# Antibody Fv variants against a Triticeae DUF4283 domain-containing protein

Target sequence: MGAKGVLNIAWVNVSNIPLDKIHDRNIAYVGSLVGVTLDIDKATVNRPESVRIKLGCRDAEDIPIKAEGVLGGHFDNFFYSVDKTIVKNPPKEGITVS

Starting Fv sequence: VH: QVQLQESGPGLVKPSETLSLTCTVSGFSVSGRIWHWVRQAPGKGLEWLGVIDRSLKTTYNTPFTSRLTISVDTSKNQFSLKLSSVTAADTAVYYCARQRNNGLAHWGQGTLVTVSS VL: EIVLTQSPDFQSVTPKEKVTITCRASQSIQLVLHWYQQKPDQSPKLLIKHATQSISGIPSRFSGSGSGTDFTLTINSLEAEDAATYYCQQVFSDPSTFGQGTKLEIK

Structure prediction before any mutation:
């Protein structure tokens, strides 16, 4: 299957992860509900309100505002805000979506 | 350039079904989140419902029994059917696309009058 | 259902003044609120997303603030073209709801 487009990259603030569940595996899972979790901004893991993640997507503006997921046996909604200060990695660095 | 265009009959008789179509230009209807919103003359905006990326629908409470939102990927359209209409359903109907920045793209709206 | 109550319903304003419009939610909606502008006979236009975030192509005189239950749209130095009806919308909980609207007109 040939490439249908180039993976876009956005930095996204994710909120409503319970504080006792804010660690890499859960953060990656929550990002995966709306895109491809590529990285976690470690400086933001200890912030009380949101964690910033690097997300692969088709279009940053198509990332949903919320998604339902399950953490620790409990359903929750998680909220996603594309960070206006995000520096996107341009596609010319060889990132290809297949 | 993204464009949304509502179409359908401007006049519908009471008790019948109001049927509208939103034609999407500039990109695919698939994998996106689509809303219907209406506005009775001189009144505020009323959210009707949404169809999400997995084709799951959520309807505003008064409409759960009468409203159907669907997607037709072959025609690049999504549609609204509202059954058992009354004069209270007279409004301008808007289709809209949800993005992370809210309802960023709106159709121009189409007036539907429910009258004998 | 979450009720959004806007204030004021109507305001007559002078150009170049600072104008504030409030939206109060019946329960916390965190930051999951958007603001729209609707001019007569036009479709609504998104002004502010997520309570405080600006939108490309919207004049910088528009700003949003607040969280939880109390939100404010501010128009710093009103222009004549800003005469319109303004709506807040929550998307925190289903069903999504709009405020009743705030109409601004120029003196």
């Amino acid at each position: 299957m040939g490439a249908k487009g180039v993976l876009n990259i956005a930095w996204v603030n994710v909120s409503n992860i319970p504080l006792d569940k804010i660690h890499d595996r859960n953060i990656a899972y929550v990002g995966s509900l709306v895109g491809v979790t590529l990285d976690i901004d470690k400086a933001t893991v200890n912030r009380p309100e949101s964690v910033r993640i690097k997300l692969g997507c088709r279009d940053a503006e198509d990332i949903p505002i919320k998604a339902e997921g399950v953490l620790g046996g409990h359903f929750d909604n998680f909220f996603y805000s594309v960070d206006k200060t995000i520096v996107k990695n341009p596609p010319k660095e060889g990132i290809t979506v297949s | 350039q993204v464009q949304l265009q509502e179409s359908g009959p401007g006049l519908v008789k009471p008790s019948e079904t109001l049927s509208l179509t939103c034609t999407v230009s500039g990109f695919s209807v698939s994998g996106r989140i689509w809303h219907w919103v209406r506005q009775a003359p001189g009144k505020g905006l009323e959210w009707l419902g949404v169809i999400d990326r997995s084709l799951k629908t959520t309807y505003n409470t008064p409409f759960t029994s009468r409203l159907t939102i669907s997607v037709d990927t072959s025609k690049n359209q999504f549609s609204l059917k509202l059954s058992s209409v009354t004069a209270a359903d007279t409004a301008v109907y808007y289709c809209a696309r949800q993005r992370n920045n809210g309802l960023a793209h709106w159709g121009q709206g189409t007036l539907v009058t429910v009258s004998s | 259902e979450i009720v959004l109550t806007q204030s004021p319903d109507f305001q007559s304003v002078t150009p170049k003044e600072k104008v504030t419009i409030t939206c109060r939610a019946s329960q916390s909606i965190q930051l999951v609120l958007h603001w729209y502008q609707q001019k007569p006979d036009q479709s609504p236009k998104l002004l502010i997303k997520h309570a405080t975030q600006s939108i490309s192509g919207i004049p910088s005189r528009f700003s949003g603030s607040g969280s939880g239950t109390d939100f404010t749209l501010t128009i710093n130095s009103l222009e004549a073209e800003d005469a319109a009806t303004y709506y807040c919308q929550q998307v925190f909980s289903d069903p999504s709801t709009f405020g009743q609207g705030t109409k601004l007109e120029i003196k």

The target was a DUF4283 domain-containing protein from Triticeae, possibly a single domain of it. All structures and binding outcomes came from computation, not measurement. Binder residues carry the prefix H: (heavy chain) or L: (light chain), and target residues have none. Numbering runs sequentially along each chain rather than following an antibody scheme.

The site combined an acidic patch with exposed hydrophobic side chains. In the starting model, H:Arg32 and H:Arg97 formed salt bridges with helical Asp62, and H:Arg99 with Asp59. In the following loop, Pro64 lay against H:Ile33 and H:Arg53, and Ile65 against L:His34 and L:Val91. The light chain also met strand residues Phe79 and Ser81, while L:Asp94 paired with Lys66. Each trial modified the best design so far, the incumbent, and was compared with it.

## CDR-H3 and its surroundings

In trial 1, the binder bearing H:N100D + L:K49P was predicted to engage the target about as tightly as the incumbent. H:Asn100 had hydrogen-bonded to the backbone of Glu61, Ile63, Tyr80 and Val82 and rested against Val82. Aspartate exchanged that network for a salt bridge with Lys84. Framework residue L:Lys49 had only grazed Glu61 and Val82, and proline made no lasting contact. The new charge pair, along with rearranged salt bridges at the acidic patch, may have offset the lost hydrogen bonds. Neither substitution was kept.

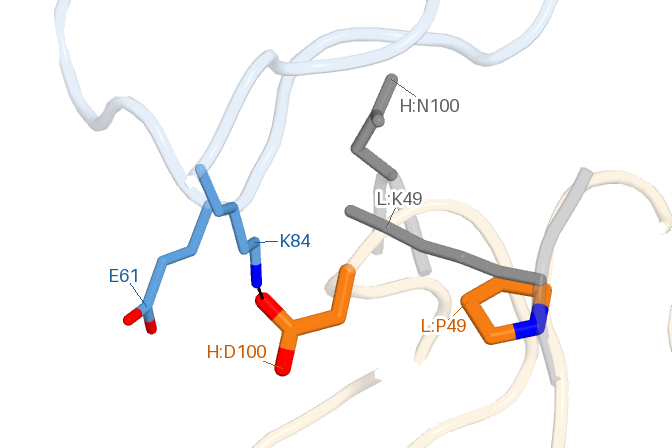
H:N100D + L:K49P near Glu61 and Lys84, with the old binder laid onto the new pose, old side chains in gray, new ones in orange and target residues in blue. Dashes in these pictures mark polar contacts in a single prediction; a bond that most other predictions lack is treated as absent in the text.

Trial 2, H:N100K + L:Q30H, weakened predicted affinity. The variant could not be placed reliably on the target, so its contacts were unknown. L:Gln30 had only brushed Ser15, Asn16 and Phe79, whereas H:Asn100 had held the backbone network. A long, charged lysine would be unlikely to reproduce the hydrogen bonds of a short amide, although the two substitutions were not separated. Both were dropped.

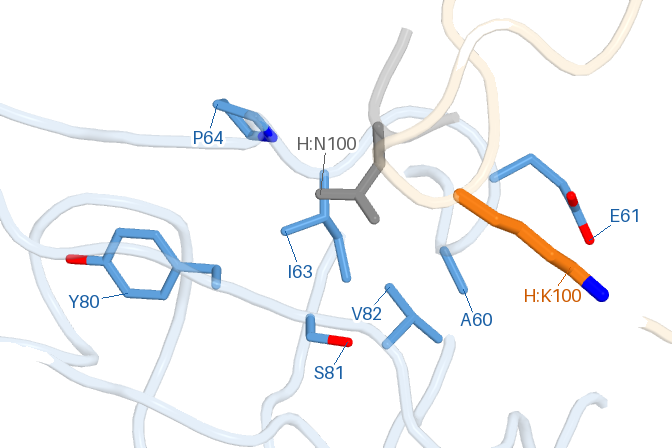
H:N100K among target residues including Glu61, Ile63, Tyr80 and Val82.

In trial 3, variant H:Q98W was computed to be affinity-lowering. The glutamine had made slight contact with Ile65, and the tryptophan variant gave no dependable pose. A bulky indole may have disturbed CDR-H3, but no contacts were available to confirm this. The incumbent stood.

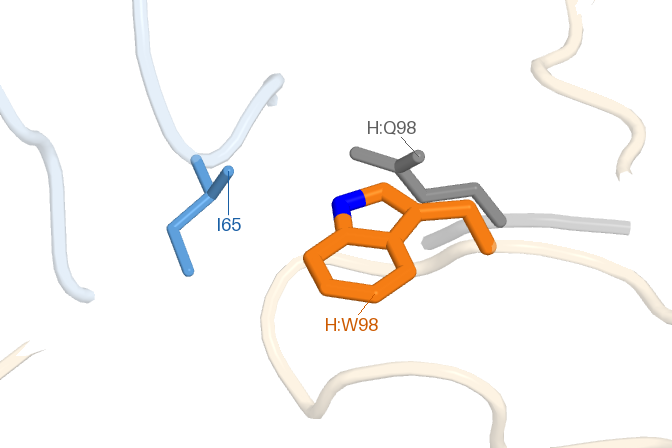
H:Q98W beside Ile65.

The modelled consequence of H:G102M, in trial 4, was greatly weakened binding. H:Gly102 had lain just within reach of Ile65, and with methionine the binding geometry became uncertain. Glycine fits tight spaces and permits backbone angles that other residues disfavor, and either property could have mattered here. The glycine was retained.

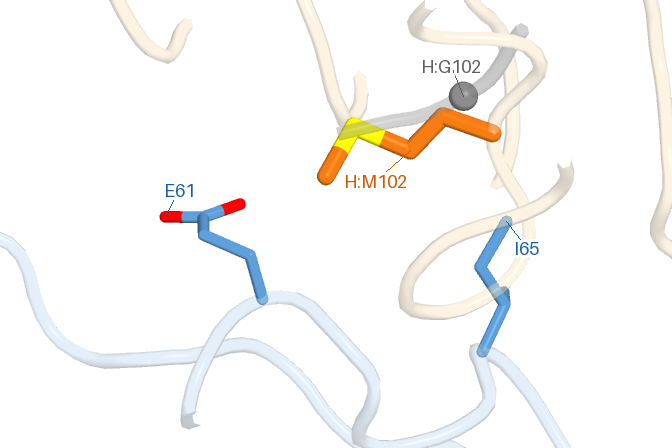
H:G102M near Glu61 and Ile65, with the variant laid onto the earlier design's pose.

In trial 5, the H:R32N + H:G102I variant was predicted to bind far less tightly than the incumbent. No reliable complex emerged. Neutral asparagine could not preserve the salt bridge from H:Arg32 to Asp62, and isoleucine put branched bulk where glycine had skirted Ile65. Either could have contributed, and neither was carried forward.

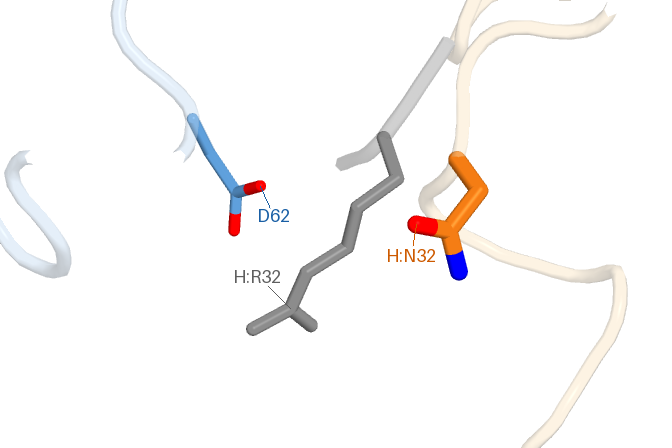
H:R32N beside Asp62.

## The light-chain loops and the target strands

Trial 6 evaluated L:Q53Y, which bound more weakly than the incumbent in the prediction. In CDR-L2, L:Gln53 had formed a hydrogen bond with Ser81. A rigid aromatic ring may have been unable to place its hydroxyl where the flexible amide had been, though the variant's pose was too uncertain to tell. The starting design remained the incumbent.

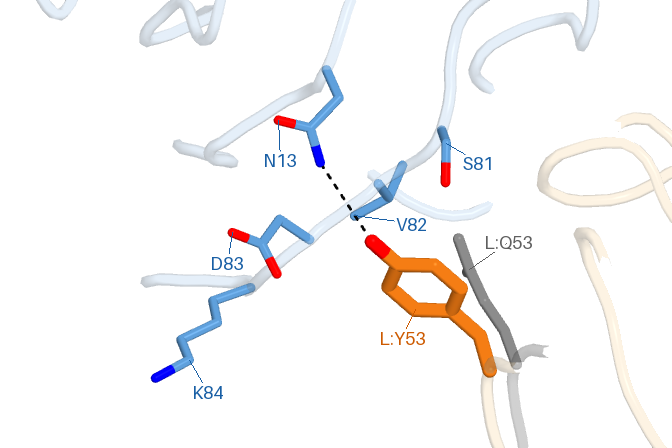
L:Q53Y near Asn13, Ser81, Val82, Asp83 and Lys84.

In trial 7, the binder bearing L:Q30L + L:V91L was predicted to engage the target far more tightly than the incumbent. In CDR-L1, L:Leu30 packed against Asn16 and Phe79, which glutamine had only skimmed. In CDR-L3, L:Leu91 kept valine's contact with Ile65 but lost its backbone hydrogen bond to Lys66. Elsewhere, H:Ile33 lost its packing against Pro64. Better nonpolar coverage of Phe79 and Ile65 plausibly outweighed those losses, although neither leucine was tested alone. This variant became the incumbent.

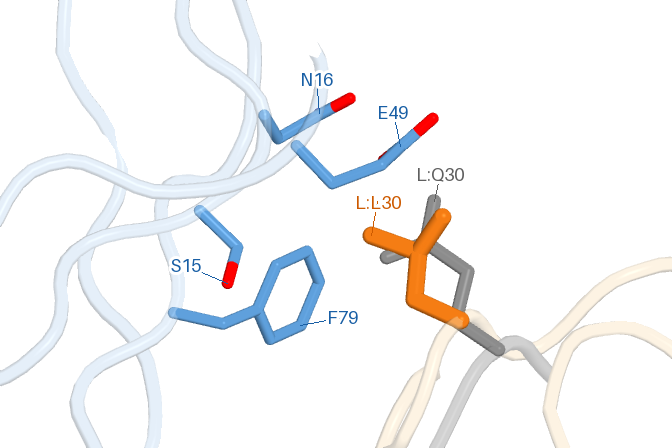
L:Q30L with Ser15, Asn16, Glu49 and Phe79.

Trial 8, L:Q53L + L:S93L, reduced computed affinity. In the new incumbent, L:Gln53 had only light contact with Asn13, Ser81 and Val82, and leucine retained just the one with Val82. L:Ser93 had grazed Lys66, and its replacement grazed Lys66 and Asn77. Neither leucine packed firmly, which suggested that polar groups had been traded for hydrophobic surface that remained exposed. Both were discarded.

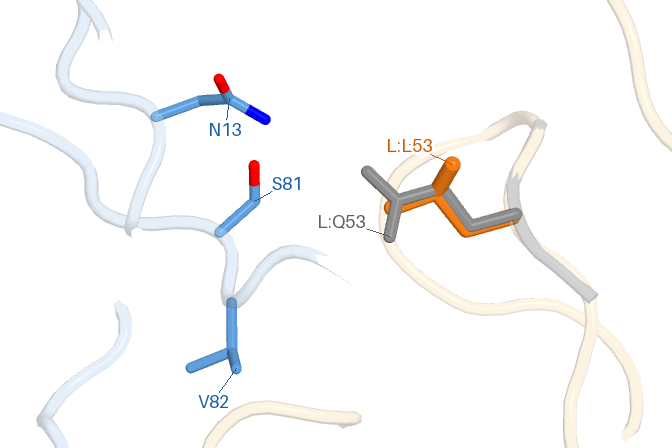
L:Q53L near Asn13, Ser81 and Val82.

## The acidic patch and adjoining hydrophobic surface

In trial 9, the predicted consequence of H:R99G + L:L30M was strengthened binding. H:Arg99 had formed salt bridges with Asp59 and Asp62, packed against Glu61 and hydrogen-bonded to its backbone. Glycine made only glancing contacts with Glu61, Ile63 and Ile65, while L:Met30 covered Asn16 and Phe79 as leucine had. Nearby, H:Arg32 gained packing against Asp62 and H:Asn100 a hydrogen bond to the Pro64 backbone, but H:Gln98 eased away from Ile65.

The contacts did not readily explain a gain despite lost salt bridges. Removing one of several clustered arginines may have let its neighbors settle, or methionine may have fitted better. Both substitutions were carried forward.

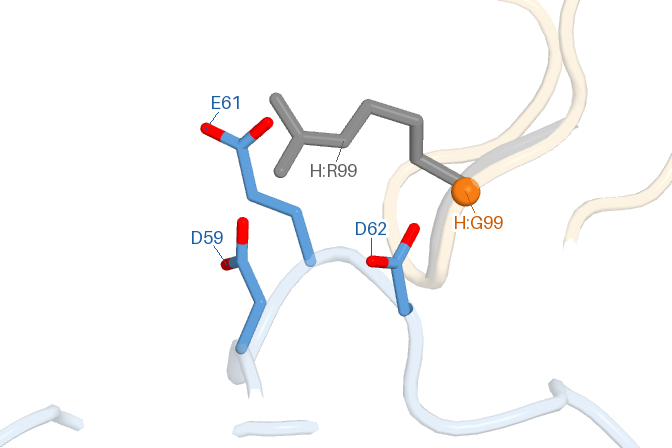
H:R99G with Asp59, Glu61 and Asp62.

In trial 10, the H:G99T variant was modelled as binding more tightly than the incumbent. Threonine packed against Glu61, which glycine had scarcely reached. H:Arg32 also gained a salt bridge with Asp59, and H:Ile33 returned to Pro64. A compact, beta-branched side chain probably supplied contact and steadied the loop without crowding it. This variant became the incumbent.

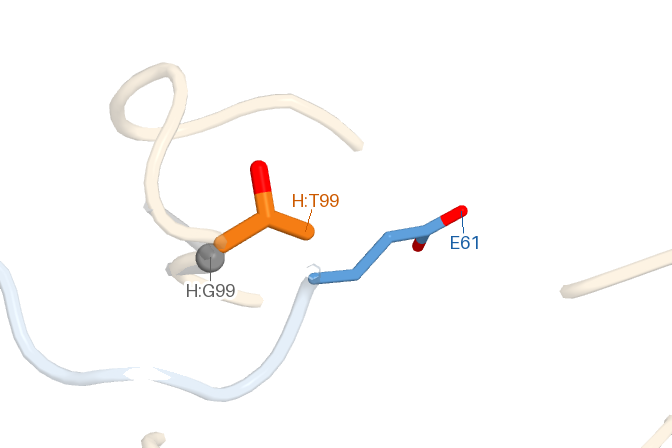
H:G99T beside Glu61.

Trial 11 evaluated H:Q98R + H:L103F, which was expected to bind more weakly than the incumbent. H:Gln98 had lightly touched Asp62 and Ile65, whereas arginine brushed only Ile65 and formed no salt bridge with the target. Neither residue at H:103 made sustained contact. H:Arg32 lost its Asp59 salt bridge and Asp62 packing, and H:Ile33 lost its packing against Pro64. New hydrogen bonds from L:Lys49 to the Val82 backbone and from the L:Phe92 backbone to Lys66 apparently did not compensate. The pair was dropped.

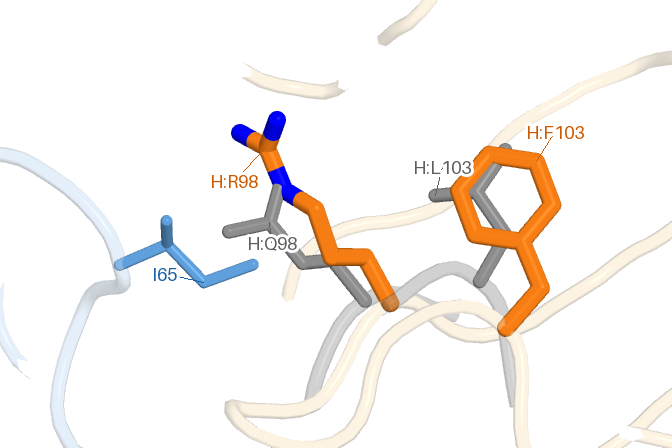
H:Q98R + H:L103F, shown with Ile65.

In trial 12, the binder bearing H:R97K + H:T99Y was predicted to engage the target less tightly than the incumbent. H:Arg97 had bridged both Glu61 and Asp62, but lysine paired only with Asp62. Tyrosine still lay against Glu61, while H:Arg53 lost a hydrogen bond to the Asp62 backbone. Arginine's broad guanidinium group may have spanned the adjacent carboxylates better than lysine's amine, although tyrosine's bulk could also have been costly. Neither was kept.

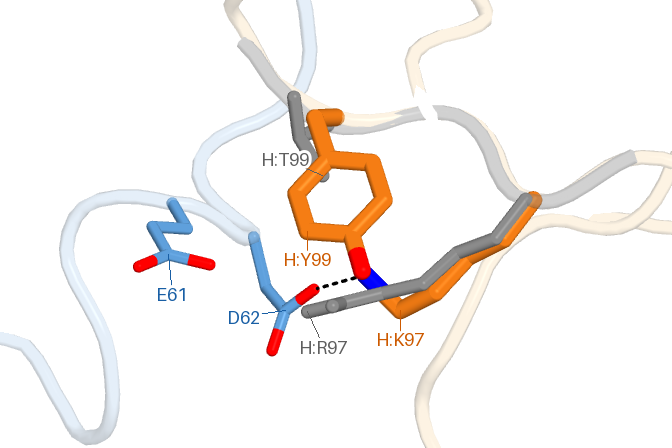
H:R97K + H:T99Y beside Glu61 and Asp62.

Trial 13, H:R97E + L:L91P, sharply weakened predicted affinity. H:Glu97 lost both salt bridges and held no stable contact, consistent with repulsion from the acidic patch. L:Pro91 still met Ile65, though proline could have reshaped CDR-L3. H:Arg32 and H:Ile33 lost the same contacts as in trial 11, while L:Gln53 gained a hydrogen bond to Ser81 and the L:Phe92 backbone one to Lys66. The charge reversal was a plausible cause but was not isolated. The incumbent stood.

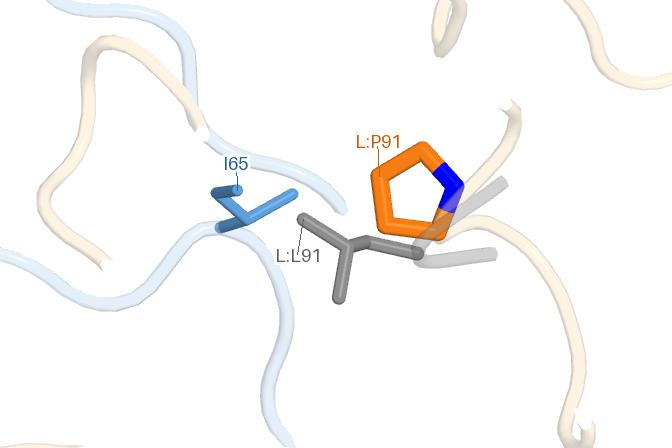
L:L91P beside Ile65.

In trial 14, variant H:R97K + H:G102A was computed to be strongly affinity-lowering. It replaced the arginine bridging Glu61 and Asp62 and the glycine next to Ile65, and yielded no trustworthy pose. Lysine had accompanied a smaller loss in trial 12, suggesting that even a methyl group was poorly tolerated at H:102, although the differing partner substitutions left this uncertain. Both were discarded.

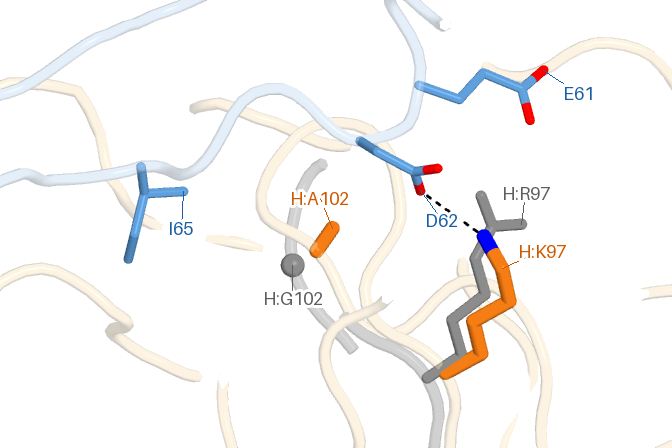
H:R97K + H:G102A with Glu61, Asp62 and Ile65.

## The heavy-chain periphery

In trial 15, the modelled consequence of H:G31K + H:R53M was roughly preserved binding. In CDR-H1, H:Gly31 had grazed Asp62, and lysine found no consistent partner. In CDR-H2, methionine kept arginine's contact with Pro64 and replaced its hydrogen bond to the Asp62 backbone with packing against that residue. H:Arg32 lost its Asp59 salt bridge. The added packing may have balanced the polar losses, and the pair was not adopted.

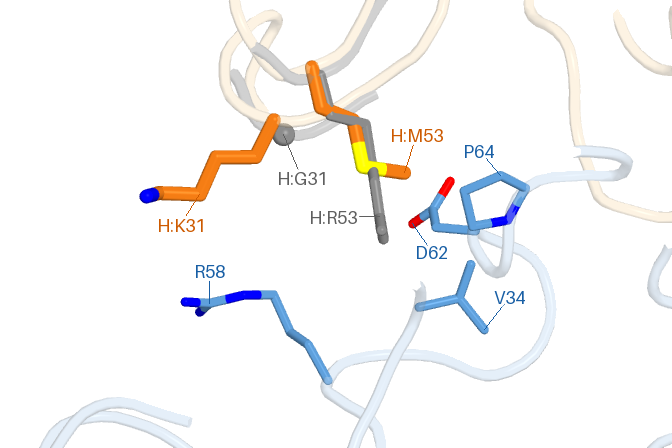
H:G31K + H:R53M with Val34, Arg58, Asp62 and Pro64.

In trial 16, the H:L103F variant was predicted to bind about as tightly as the incumbent. Neither leucine nor phenylalanine at this CDR-H3 position maintained contact with the target, and leucine was retained. The result pointed to H:Q98R, alone or in combination, as the likelier source of the loss in trial 11.

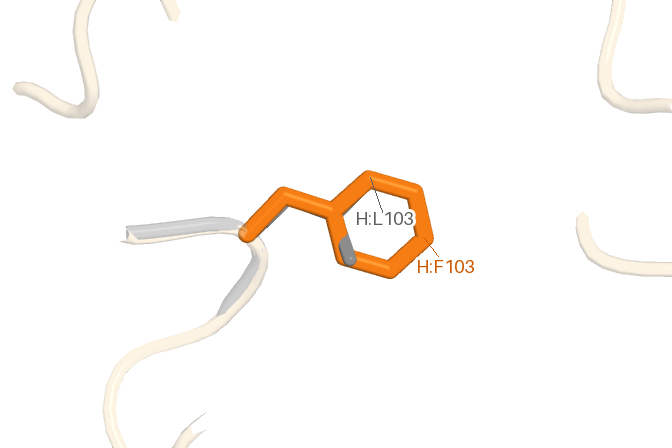
H:L103F, with no target residue close enough to be drawn.

## The assembled interface

The best design was the trial 10 variant, which differed from the start by H:R99T + L:Q30M + L:V91L. It was predicted to bind far more tightly than the starting design, and its interface was modelled with confidence.

Final Fv sequence: VH: QVQLQESGPGLVKPSETLSLTCTVSGFSVSGRIWHWVRQAPGKGLEWLGVIDRSLKTTYNTPFTSRLTISVDTSKNQFSLKLSSVTAADTAVYYCARQTNNGLAHWGQGTLVTVSS VL: EIVLTQSPDFQSVTPKEKVTITCRASQSIMLVLHWYQQKPDQSPKLLIKHATQSISGIPSRFSGSGSGTDFTLTINSLEAEDAATYYCQQLFSDPSTFGQGTKLEIK

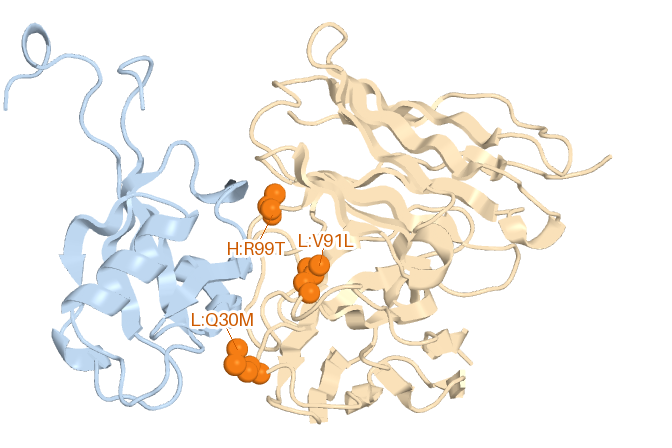
The whole final complex, with the target in pale blue, the binder in pale orange and side chains that differ from the start as orange spheres.

At the acidic patch, the predictions favored arginines at H:32 and H:97, which together engaged Asp59, Glu61 and Asp62, and a compact threonine at H:99 against Glu61. Asparagine at H:100 tied CDR-H3 to the target backbone, although an aspartate-bearing variant fared similarly with different contacts. Every variant that replaced H:Gly102 fared far worse.

Over the hydrophobic surface, the predictions favored nonpolar side chains that could pack closely: methionine or leucine at L:30, joined by L:Val32 and L:Phe92 around Phe79, and leucine at L:91 against Ile65. H:Ile33 and H:Arg53 covered Pro64, L:His50 met Ile65 and Ser81, and L:Asp94 supplied a negative charge for Lys66, though none of these was tested individually.

The predictions disfavored tryptophan at H:98 and tyrosine at L:53. With less certainty, because the substitutions came in pairs, they also disfavored lysine or glutamate at H:97, arginine at H:98, tyrosine at H:99, lysine at H:100, proline at L:91 and leucines at L:53 and L:93. Neither added positive charge nor added hydrophobic bulk brought a predicted gain where the new side chain lacked a close partner on the target.